# Ectoine synthase minibinder: stepwise mutations across the interface

The target is ectoine synthase from Bacillaceae.

Target sequence: MEVQIKRLDQDGHDFDIGEGCRAQALVWPGMGSIYRSMNYLEVSESNKTREFIHNDSEATYFIAQGTGKVIDVDSGEMFEVKKGKMILLDSGTRYVFEANGGEKLICIGGPCPPDSALYKKNKLSNKGE

Starting minibinder: SFKLDDPFTPEELEEMYDEIMEVYEEMLKKAKESGSEEAFKKAEGMFDNMMAALAFIEDLNNQ

Folding the sequences together gives this model.
């Protein structure tokens, strides 16, 4: 992989993280990354992402803006997050980001190594119709 | 052209860096106690990822 410069809203790869949300991958397998990922996640106020899970990666996210929660889906535990907070997600943790009212929530980070499933189009598997 | 609505102050960025260092130092301590080369590699990878995320936030902060 050669030197690459990636800028938000110019060189990002859009991917789906749920209704009321937008996301861009700046460092991901599609541009040749093997060991790192860097995602920009934006959750509109009072919305939440789809569920994420990374079975072979550990993920770190920072909150760049807003307030909200990270939710461990399996346990139901909720953790308040705000601007500047670091969130650590162990492999196998199923989680969601949720924005509080009044401001969008921006999360910066991703699984390491990258999780290619994160970038797949969201559709049901056809079982040989 | 993207800009954060509530940019980070230098103090807030320093606090984020301190938190990264606390997490990294704890991971290194556990790796030393285990003696596992894999644990050291995981600590280094996690540190690199946390620092890359901080650097990206700093870039957004200065847009």
């Amino acid at each position: 992989m050669e030197v690459q410069i990636k800028r938000l809203d110019q060189d990002g790869h859009d991917f789906d993280i749920g209704e009321g949300c937008r996301a861009q991958a700046l460092v991901w397998p599609g541009m040749g990354s093997i060991y790192r990922s860097m995602n920009y996640l934006e959750v509109s106020e009072s919305n939440k992402t789809r569920e994420f899970i990374h079975n072979d990666s550990e993920a770190t996210y920072f909150i760049a803006q807003g307030t909200g929660k990270v939710i461990d889906v399996d346990s139901g535990e909720m953790f308040e997050v705000k601007k500047g907070k670091m969130i650590l997600l162990d492999s196998g943790t199923r989680y969601v980001f949720e924005a509080n009212g009044g401001e969008k929530l921006i999360c910066i980070g991703g699984p390491c190594p990258p999780d290619s499933a994160l970038y797949k189009k969201n559709k049901l598997s056809n079982k040989g119709e | 052209s993207f800009k954060l609505d509530d940019p980070f102050t230098p103090e807030e960025l320093e606090e984020m860096y301190d938190e990264i260092m606390e997490v990294y130092e704890e991971m290194l301590k556990k790796a030393k106690e285990s003696g596992s080369e894999e644990a050291f590699k995981k600590a280094e990878g996690m540190f690199d990822n946390m620092m890359a995320a901080l650097a990206f936030i700093e870039d957004l902060n200065n847009q």

Every structure and every change in binding below was predicted by computation, not measured.

## Step 1: M16F

Binder residue M16, on helix 1, lies against target residues F62 and G84. This mutation replaces its flexible side chain with an aromatic ring. M16F scores far below the starting design, which remains the current lead. The model no longer places the binder reliably on the target, so there are no new contacts to read. The rigid ring may suit this spot less well than the slender methionine.

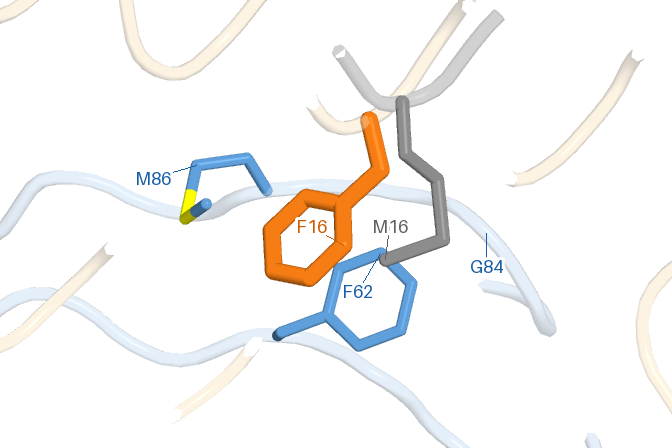
Close-up of M16F with target residues F62, G84 and M86; the old side chain is gray, the new one orange and the target's residues blue. Each close-up shows one of several predicted models, with close polar atoms joined by dashes; the text goes by what most predictions agree on, which may be fewer bonds.

## Step 2: D48G + A53H

Both mutations are on binder helix 2. D48 has no lasting contact with the target, while A53 sits against target M38 and F62. The pair is predicted to boost binding, and it becomes the current lead. H53 keeps both hydrophobic neighbors, adds G109, and hydrogen-bonds through its side chain to the backbone of target S37. G48 only grazes target R36. Nearby, binder N49 gains contact with R36 and a hydrogen bond to the S37 backbone, while M50 loses F62 and M86, and I57 loses A64. A likely contributor is histidine's ability to combine ring contacts with a polar one, though the two mutations are not separated.

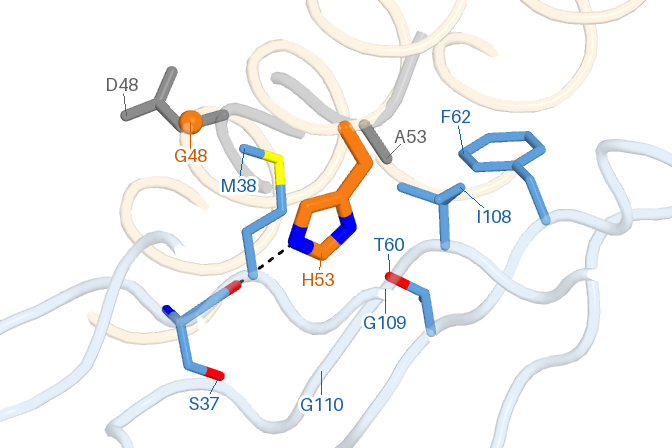
Close-up of A53H and D48G with target residues S37, M38, T60, F62, I108, G109 and G110.

## Step 3: G45D

G45, near the start of binder helix 2, makes only slight contact with target C112. Replacing it with aspartate adds a short, negatively charged side chain. G45D outperforms the current lead in silico and takes its place. D45 now rests against target Y35. On helix 1, binder E19 gains a hydrogen bond to the backbone of target M86, while V23 loses its contact with L88. The gain probably reflects a side chain reaching Y35 where glycine had none to offer.

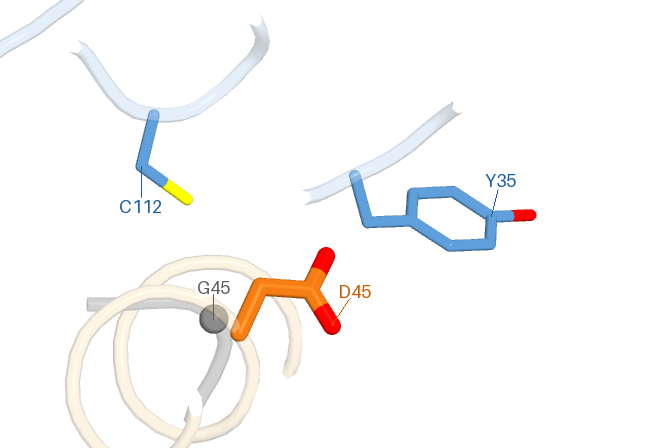
Close-up of G45D with target residues Y35 and C112.

## Step 4: L4Q + D6N + K42A

In the binder's N-terminal loop, L4 touches target A64, and D6 pairs its negative charge with target K83 while also hydrogen-bonding to it through its backbone. On helix 2, K42 lies along target E58. The triple mutant is predicted to be severely damaging, and the current lead stays. No dependable placement remains. Asparagine cannot replace the charge that D6 offers K83, which may contribute, but the three changes cannot be told apart.

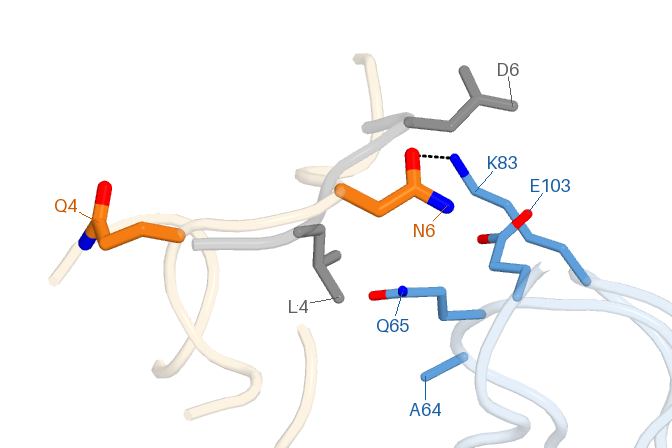
Close-up of D6N and L4Q with target residues A64, Q65, K83 and E103.

## Step 5: L4A + K42R

The same two binder positions, L4 against target A64 and K42 along target E58, now receive a smaller hydrophobic residue and a different positive one. The pair underperforms the current lead in silico and is not kept. R42 forms a salt bridge with E58, but A4 reaches nothing on the target. Binder F2 moves onto A64, and D5 loses all its contacts with target Q65, including its hydrogen bonds. The shorter alanine may leave the loop less well anchored, a loss that the new salt bridge does not offset.

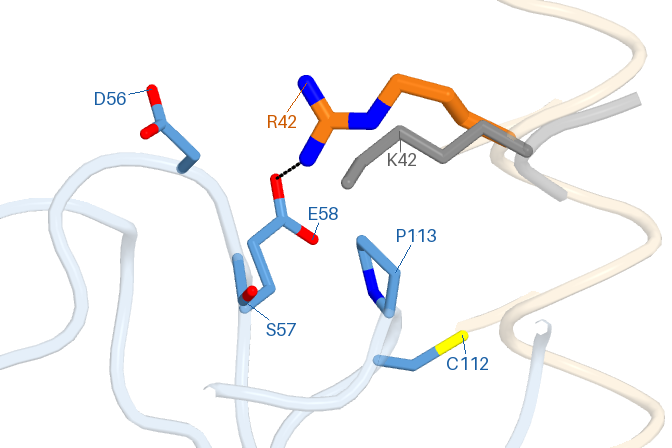
Close-up of K42R with target residues D56, S57, E58, C112 and P113.

## Step 6: L4I + E12A + N49Q

L4 again contacts target A64. E12, on binder helix 1, forms a salt bridge with target K83. N49, on helix 2, touches target R36 and C112, and its side chain hydrogen-bonds to the backbones of S37 and G110. Together, the mutations are predicted to diminish binding greatly, so the current lead is unchanged. The binder has no trustworthy placement. Alanine removes the charge facing K83, one plausible cost among three that are not separated.

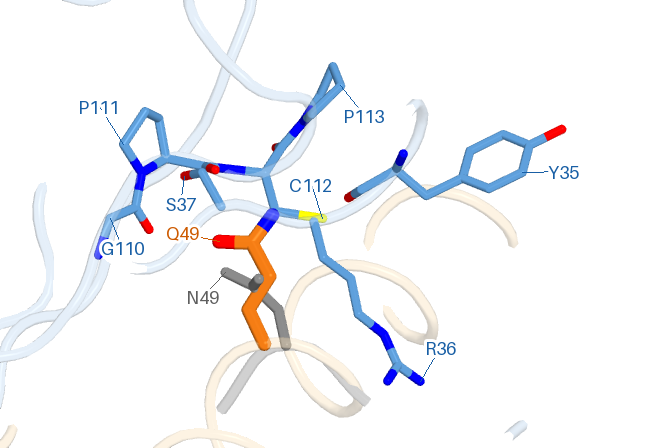
Close-up of N49Q, laid onto the earlier design's pose, with target residues Y35, R36, S37, G110, P111, C112 and P113.

## Step 7: E19D + I20V

On binder helix 1, E19 touches target M86 and hydrogen-bonds to its backbone, while I20 lies against target F62. Each is replaced by a slightly smaller relative. The pair is predicted to be tolerated, with almost no change, and the current lead is retained. D19 still touches M86 but loses the hydrogen bond; V20 still meets F62. Contacts return between binder V23 and target L88, L54 and F62, and L60 and L8. Both substitutions preserve the original chemical character, which probably explains the small effect.

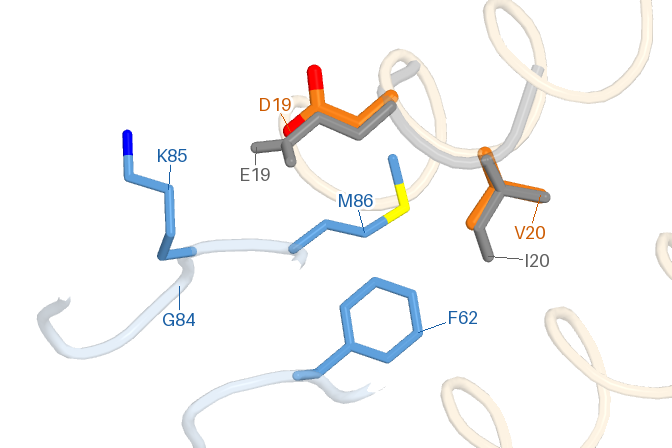
Close-up of E19D and I20V with target residues F62, G84, K85 and M86.

## Step 8: E19F + M27N

E19 has the same contacts with target M86 as before, and M27, farther along binder helix 1, only brushes target E58. The double mutant scores below the current lead and is set aside. F19 stays against M86 without the hydrogen bond, and N27 touches nothing. Binder M16 trades G84 for M86, V23 loses M86, and N49 loses its bond to the G110 backbone. Phenylalanine's side chain cannot hydrogen-bond as glutamate's does, a possible part of the loss.

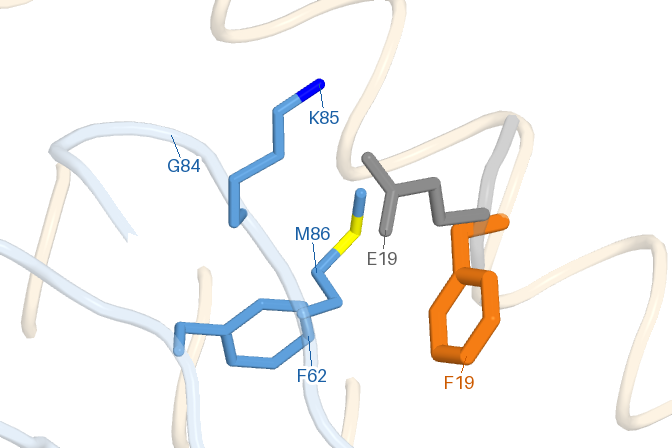
Close-up of E19F with target residues F62, G84, K85 and M86.

## Step 9: E19N + A55P

This step again alters E19, at target M86, and adds a proline at A55, a helix 2 position with no lasting target contact. The combination is predicted to be highly damaging, leaving the current lead in place. The binder's position can no longer be modelled with confidence. Proline commonly disrupts helices, so A55P may disturb the binder itself, although E19N is not tested alone.

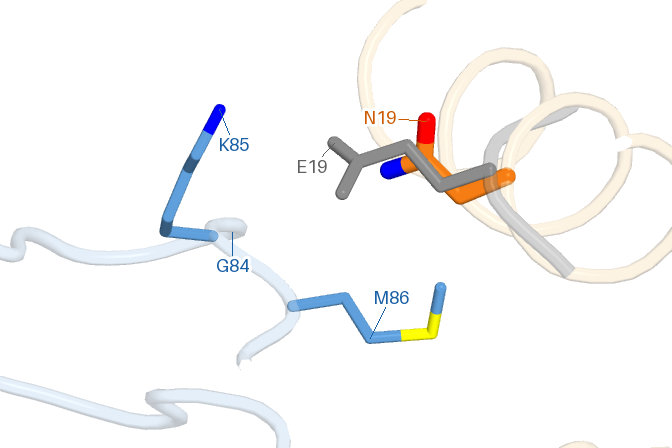
Close-up of E19N, laid onto the earlier design's pose, with target residues G84, K85 and M86.

## Step 10: K42H + D45Q

On binder helix 2, K42 lies along target E58 and D45 rests against target Y35. The mutations are predicted to be nearly neutral, and the current lead is kept. H42 hydrogen-bonds to E58, and Q45 still touches Y35. Polar side chains appear able to serve at both positions, and contact with Y35 does not seem to require a negative charge.

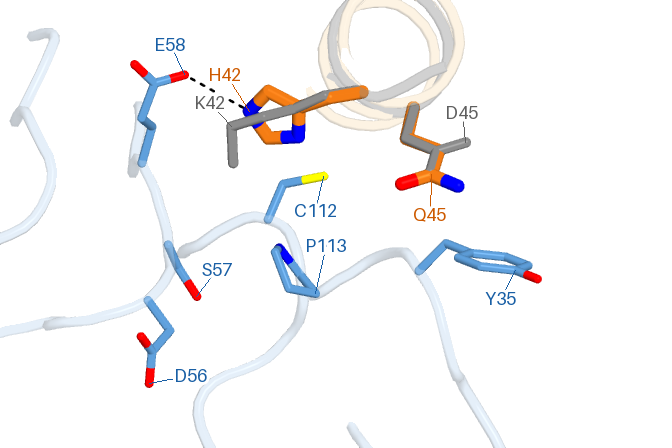
Close-up of K42H and D45Q with target residues Y35, D56, S57, E58, C112 and P113.

## Step 11: L54I + L60F

Toward the end of binder helix 2, L54 lightly touches target F62, and L60 lightly touches target L8 and I108. The pair scores far below the current lead, which stands. F60 makes fuller contact with L8, but I54 loses F62 and binder F56 loses L8. K42 even gains a salt bridge with target E58. These modest exchanges do not explain so large a predicted loss.

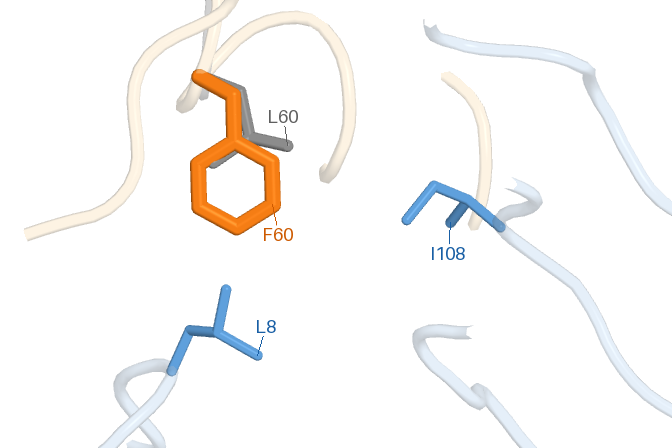
Close-up of L60F with target residues L8 and I108.

## Step 12: P7Y + K41W + G48E

Binder P7, in the N-terminal loop, hydrogen-bonds to target K83 through its backbone. K41 and G48, on helix 2, graze target Y35 and R36 respectively. The triple mutant greatly underperforms in silico, and the current lead remains. Its placement on the target becomes unreliable, so the contacts cannot show which mutation is responsible.

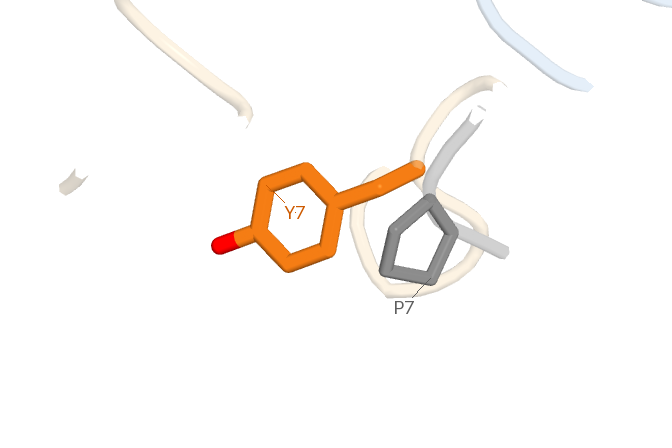
Close-up of P7Y, laid onto the earlier design's pose, with no target residue near enough to be drawn.

## Step 13: M27R

M27, on binder helix 1, only brushes target E58, and arginine brings a long, positively charged side chain to the same place. The mutation is predicted to leave binding about level, and the current lead is not replaced. R27 does form a salt bridge with E58, but binder D45 loses its contact with Y35. The added charge pairing may be offset by that loss.

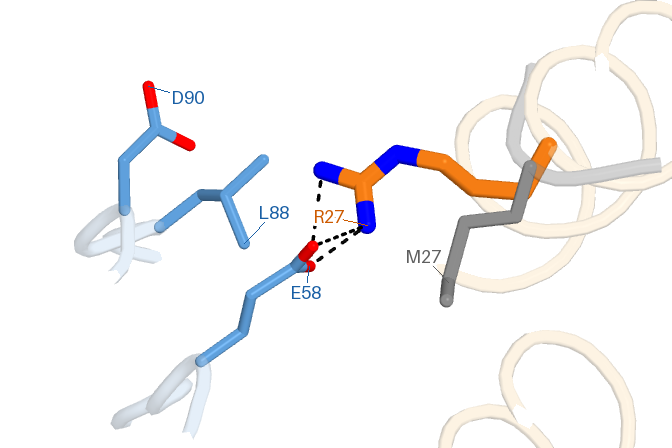
Close-up of M27R with target residues E58, L88 and D90.

## Step 14: E19Q + M46L + A52L

E19 touches target M86 and hydrogen-bonds to its backbone. On binder helix 2, M46 covers target E58, A59, T60 and C112, while A52 barely meets M38. The triple mutant is predicted to be advantageous and becomes the current lead. Q19 keeps M86 and hydrogen-bonds to the backbones of both G84 and M86. L52 now covers V27, R36 and M38, whereas L46 has only light contacts. Binder M50 regains M86, L60 regains L8, and D45 loses Y35. Leucine's larger hydrophobic surface at position 52 is a plausible contributor, but no single mutation can be credited.

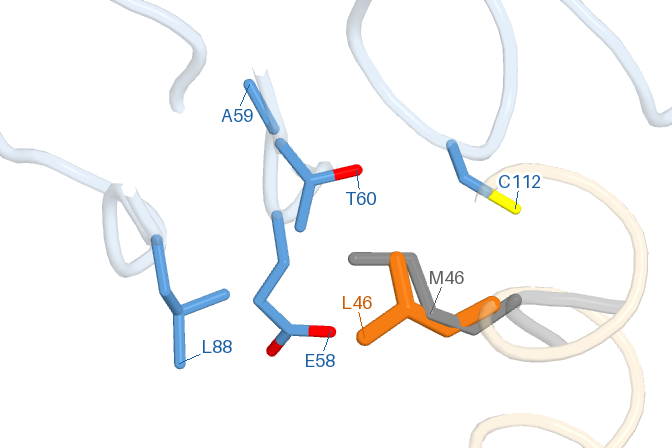
Close-up of M46L with target residues E58, A59, T60, L88 and C112.

## Step 15: F2P + M16F + G48Y

Binder F2, in the N-terminal loop, sits among target L8, Y40 and I106. M16 touches F62 and G84, and G48 grazes R36. The combination is predicted to be severely damaging, so the current lead holds. P2 keeps L8 and meets D9 but loses Y40 and I106. F16 retains both of methionine's contacts, and Y48 still only grazes R36. Binder M50 gains F62, but N49 loses the G110 backbone, and F56 and L60 both lose L8. Proline's smaller surface may weaken the loop's hold, though the mutations are not separated.

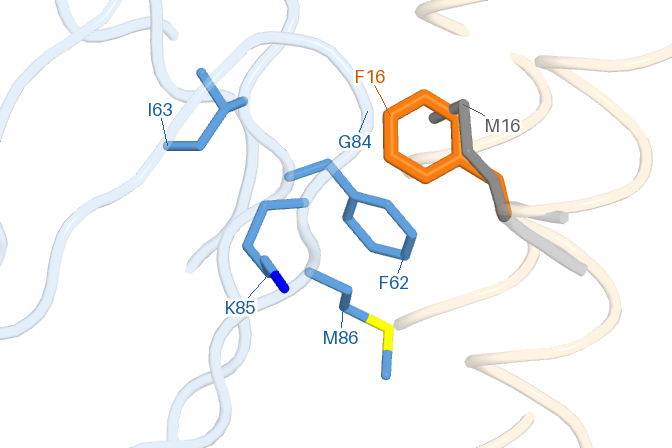
Close-up of M16F with target residues F62, I63, G84, K85 and M86.

## Step 16: G48D + L52A + H53A

All three mutations are on binder helix 2: G48 grazes target R36, L52 covers V27, R36 and M38, and H53 touches M38, F62 and G109 while hydrogen-bonding to the S37 backbone. The set is predicted to diminish binding and is not carried forward. D48 forms a salt bridge with R36, but A52 and A53 keep only faint contacts, and the bond to S37 is gone. The lost side-chain surface probably outweighs the new charge pair.

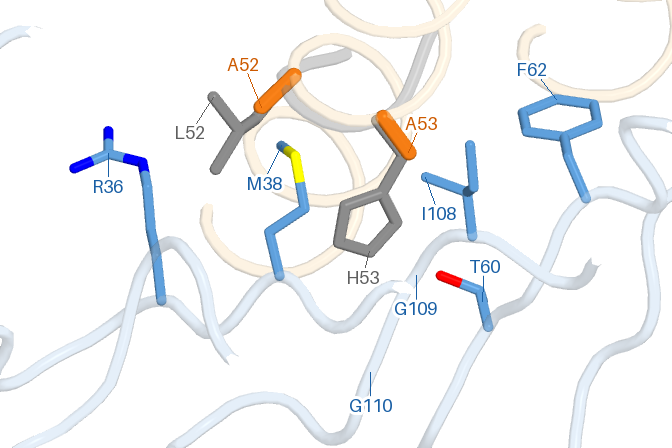
Close-up of H53A and L52A with target residues R36, M38, T60, F62, I108, G109 and G110.

## Step 17: P7K + L60I

P7 hydrogen-bonds to target K83 through its backbone, and L60 lies against target L8. The pair is predicted to change little, and the current lead is retained. K7 keeps the backbone hydrogen bond, while I60 shifts to a light touch on I108. Binder D6 loses its side-chain contact and salt bridge with K83. The contacts do not show what compensates for that loss.

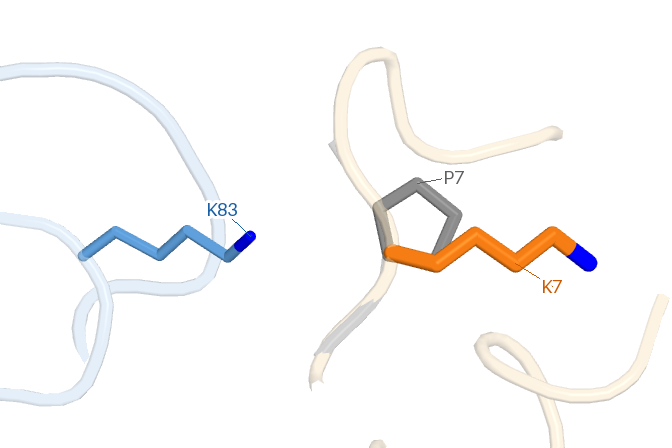
Close-up of P7K with target residue K83.

## Step 18: F8Y + M16I + H53E

Binder F8 touches target A64, K83 and G84; M16 touches F62 and G84; H53 contacts M38, F62 and G109 and bonds to the S37 backbone. The triple mutant scores far below the current lead, which stays. Y8 hydrogen-bonds to the backbones of I63 and G84 but loses A64. I16 loses G84. E53 gains T60, including a hydrogen bond, but gives up S37. Elsewhere, L4, I20 and L46 gain contacts, while N49 loses the G110 backbone and F56 and L60 lose L8. Placing a negative charge beside hydrophobic M38 and F62 may be costly, but the mutations are not separated.

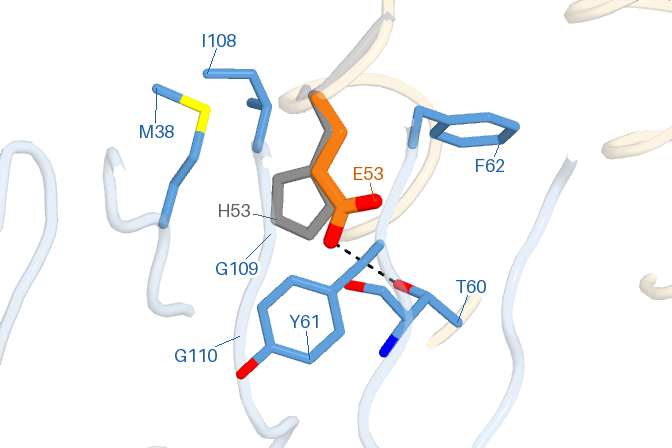
Close-up of H53E with target residues M38, T60, Y61, F62, I108, G109 and G110.

## Final design

The best design is the one from step 14, carrying E19Q, G45D, M46L, D48G, A52L and A53H. It is predicted to bind far better than the starting design.

Final sequence: SFKLDDPFTPEELEEMYDQIMEVYEEMLKKAKESGSEEAFKKAEDLFGNMMLHLAFIEDLNNQ

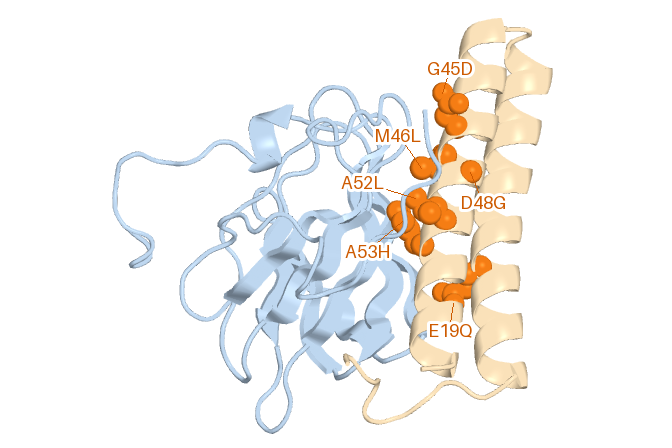
The whole final complex, with the target pale blue, the binder pale orange and the side chains that differ from the start shown as orange spheres.

## What this target wants from a binder

The predictions favor a hydrophobic core bordered by selective polar contacts. Binder M16 should stay methionine: phenylalanine alone is predicted to be very damaging, and isoleucine also fares badly in combination. Around it, I20, M50, F56 and I57 supply hydrophobic surface to the target, with F2 and L60 extending it toward L8.

On helix 2, leucine at 52 and histidine at 53 look favorable, although both arrived with other mutations. Shrinking them together, alongside G48D, is predicted to hurt. N49 offers side-chain hydrogen bonds to target backbone and is best left alone, since its only replacement belongs to a failed combination. Aspartate at 45 has the clearest support, having been tested alone; glutamine also seems acceptable there.

At position 19, a side chain that touches M86 and hydrogen-bonds to the target's backbone is a sensible choice. Glutamine appears in the best design, and aspartate is tolerated even without the bond. Near K83, negative D6 and E12 make chemical sense, but the D6 salt bridge can disappear with little predicted change. Near E58, positive or polar residues fit, yet new salt bridges there bring no clear gain.

The predictions advise against proline within helix 2, and against trading hydrophobic contact for charge alone. L4 also merits caution, because every combination that changes it scores lower, though none isolates it.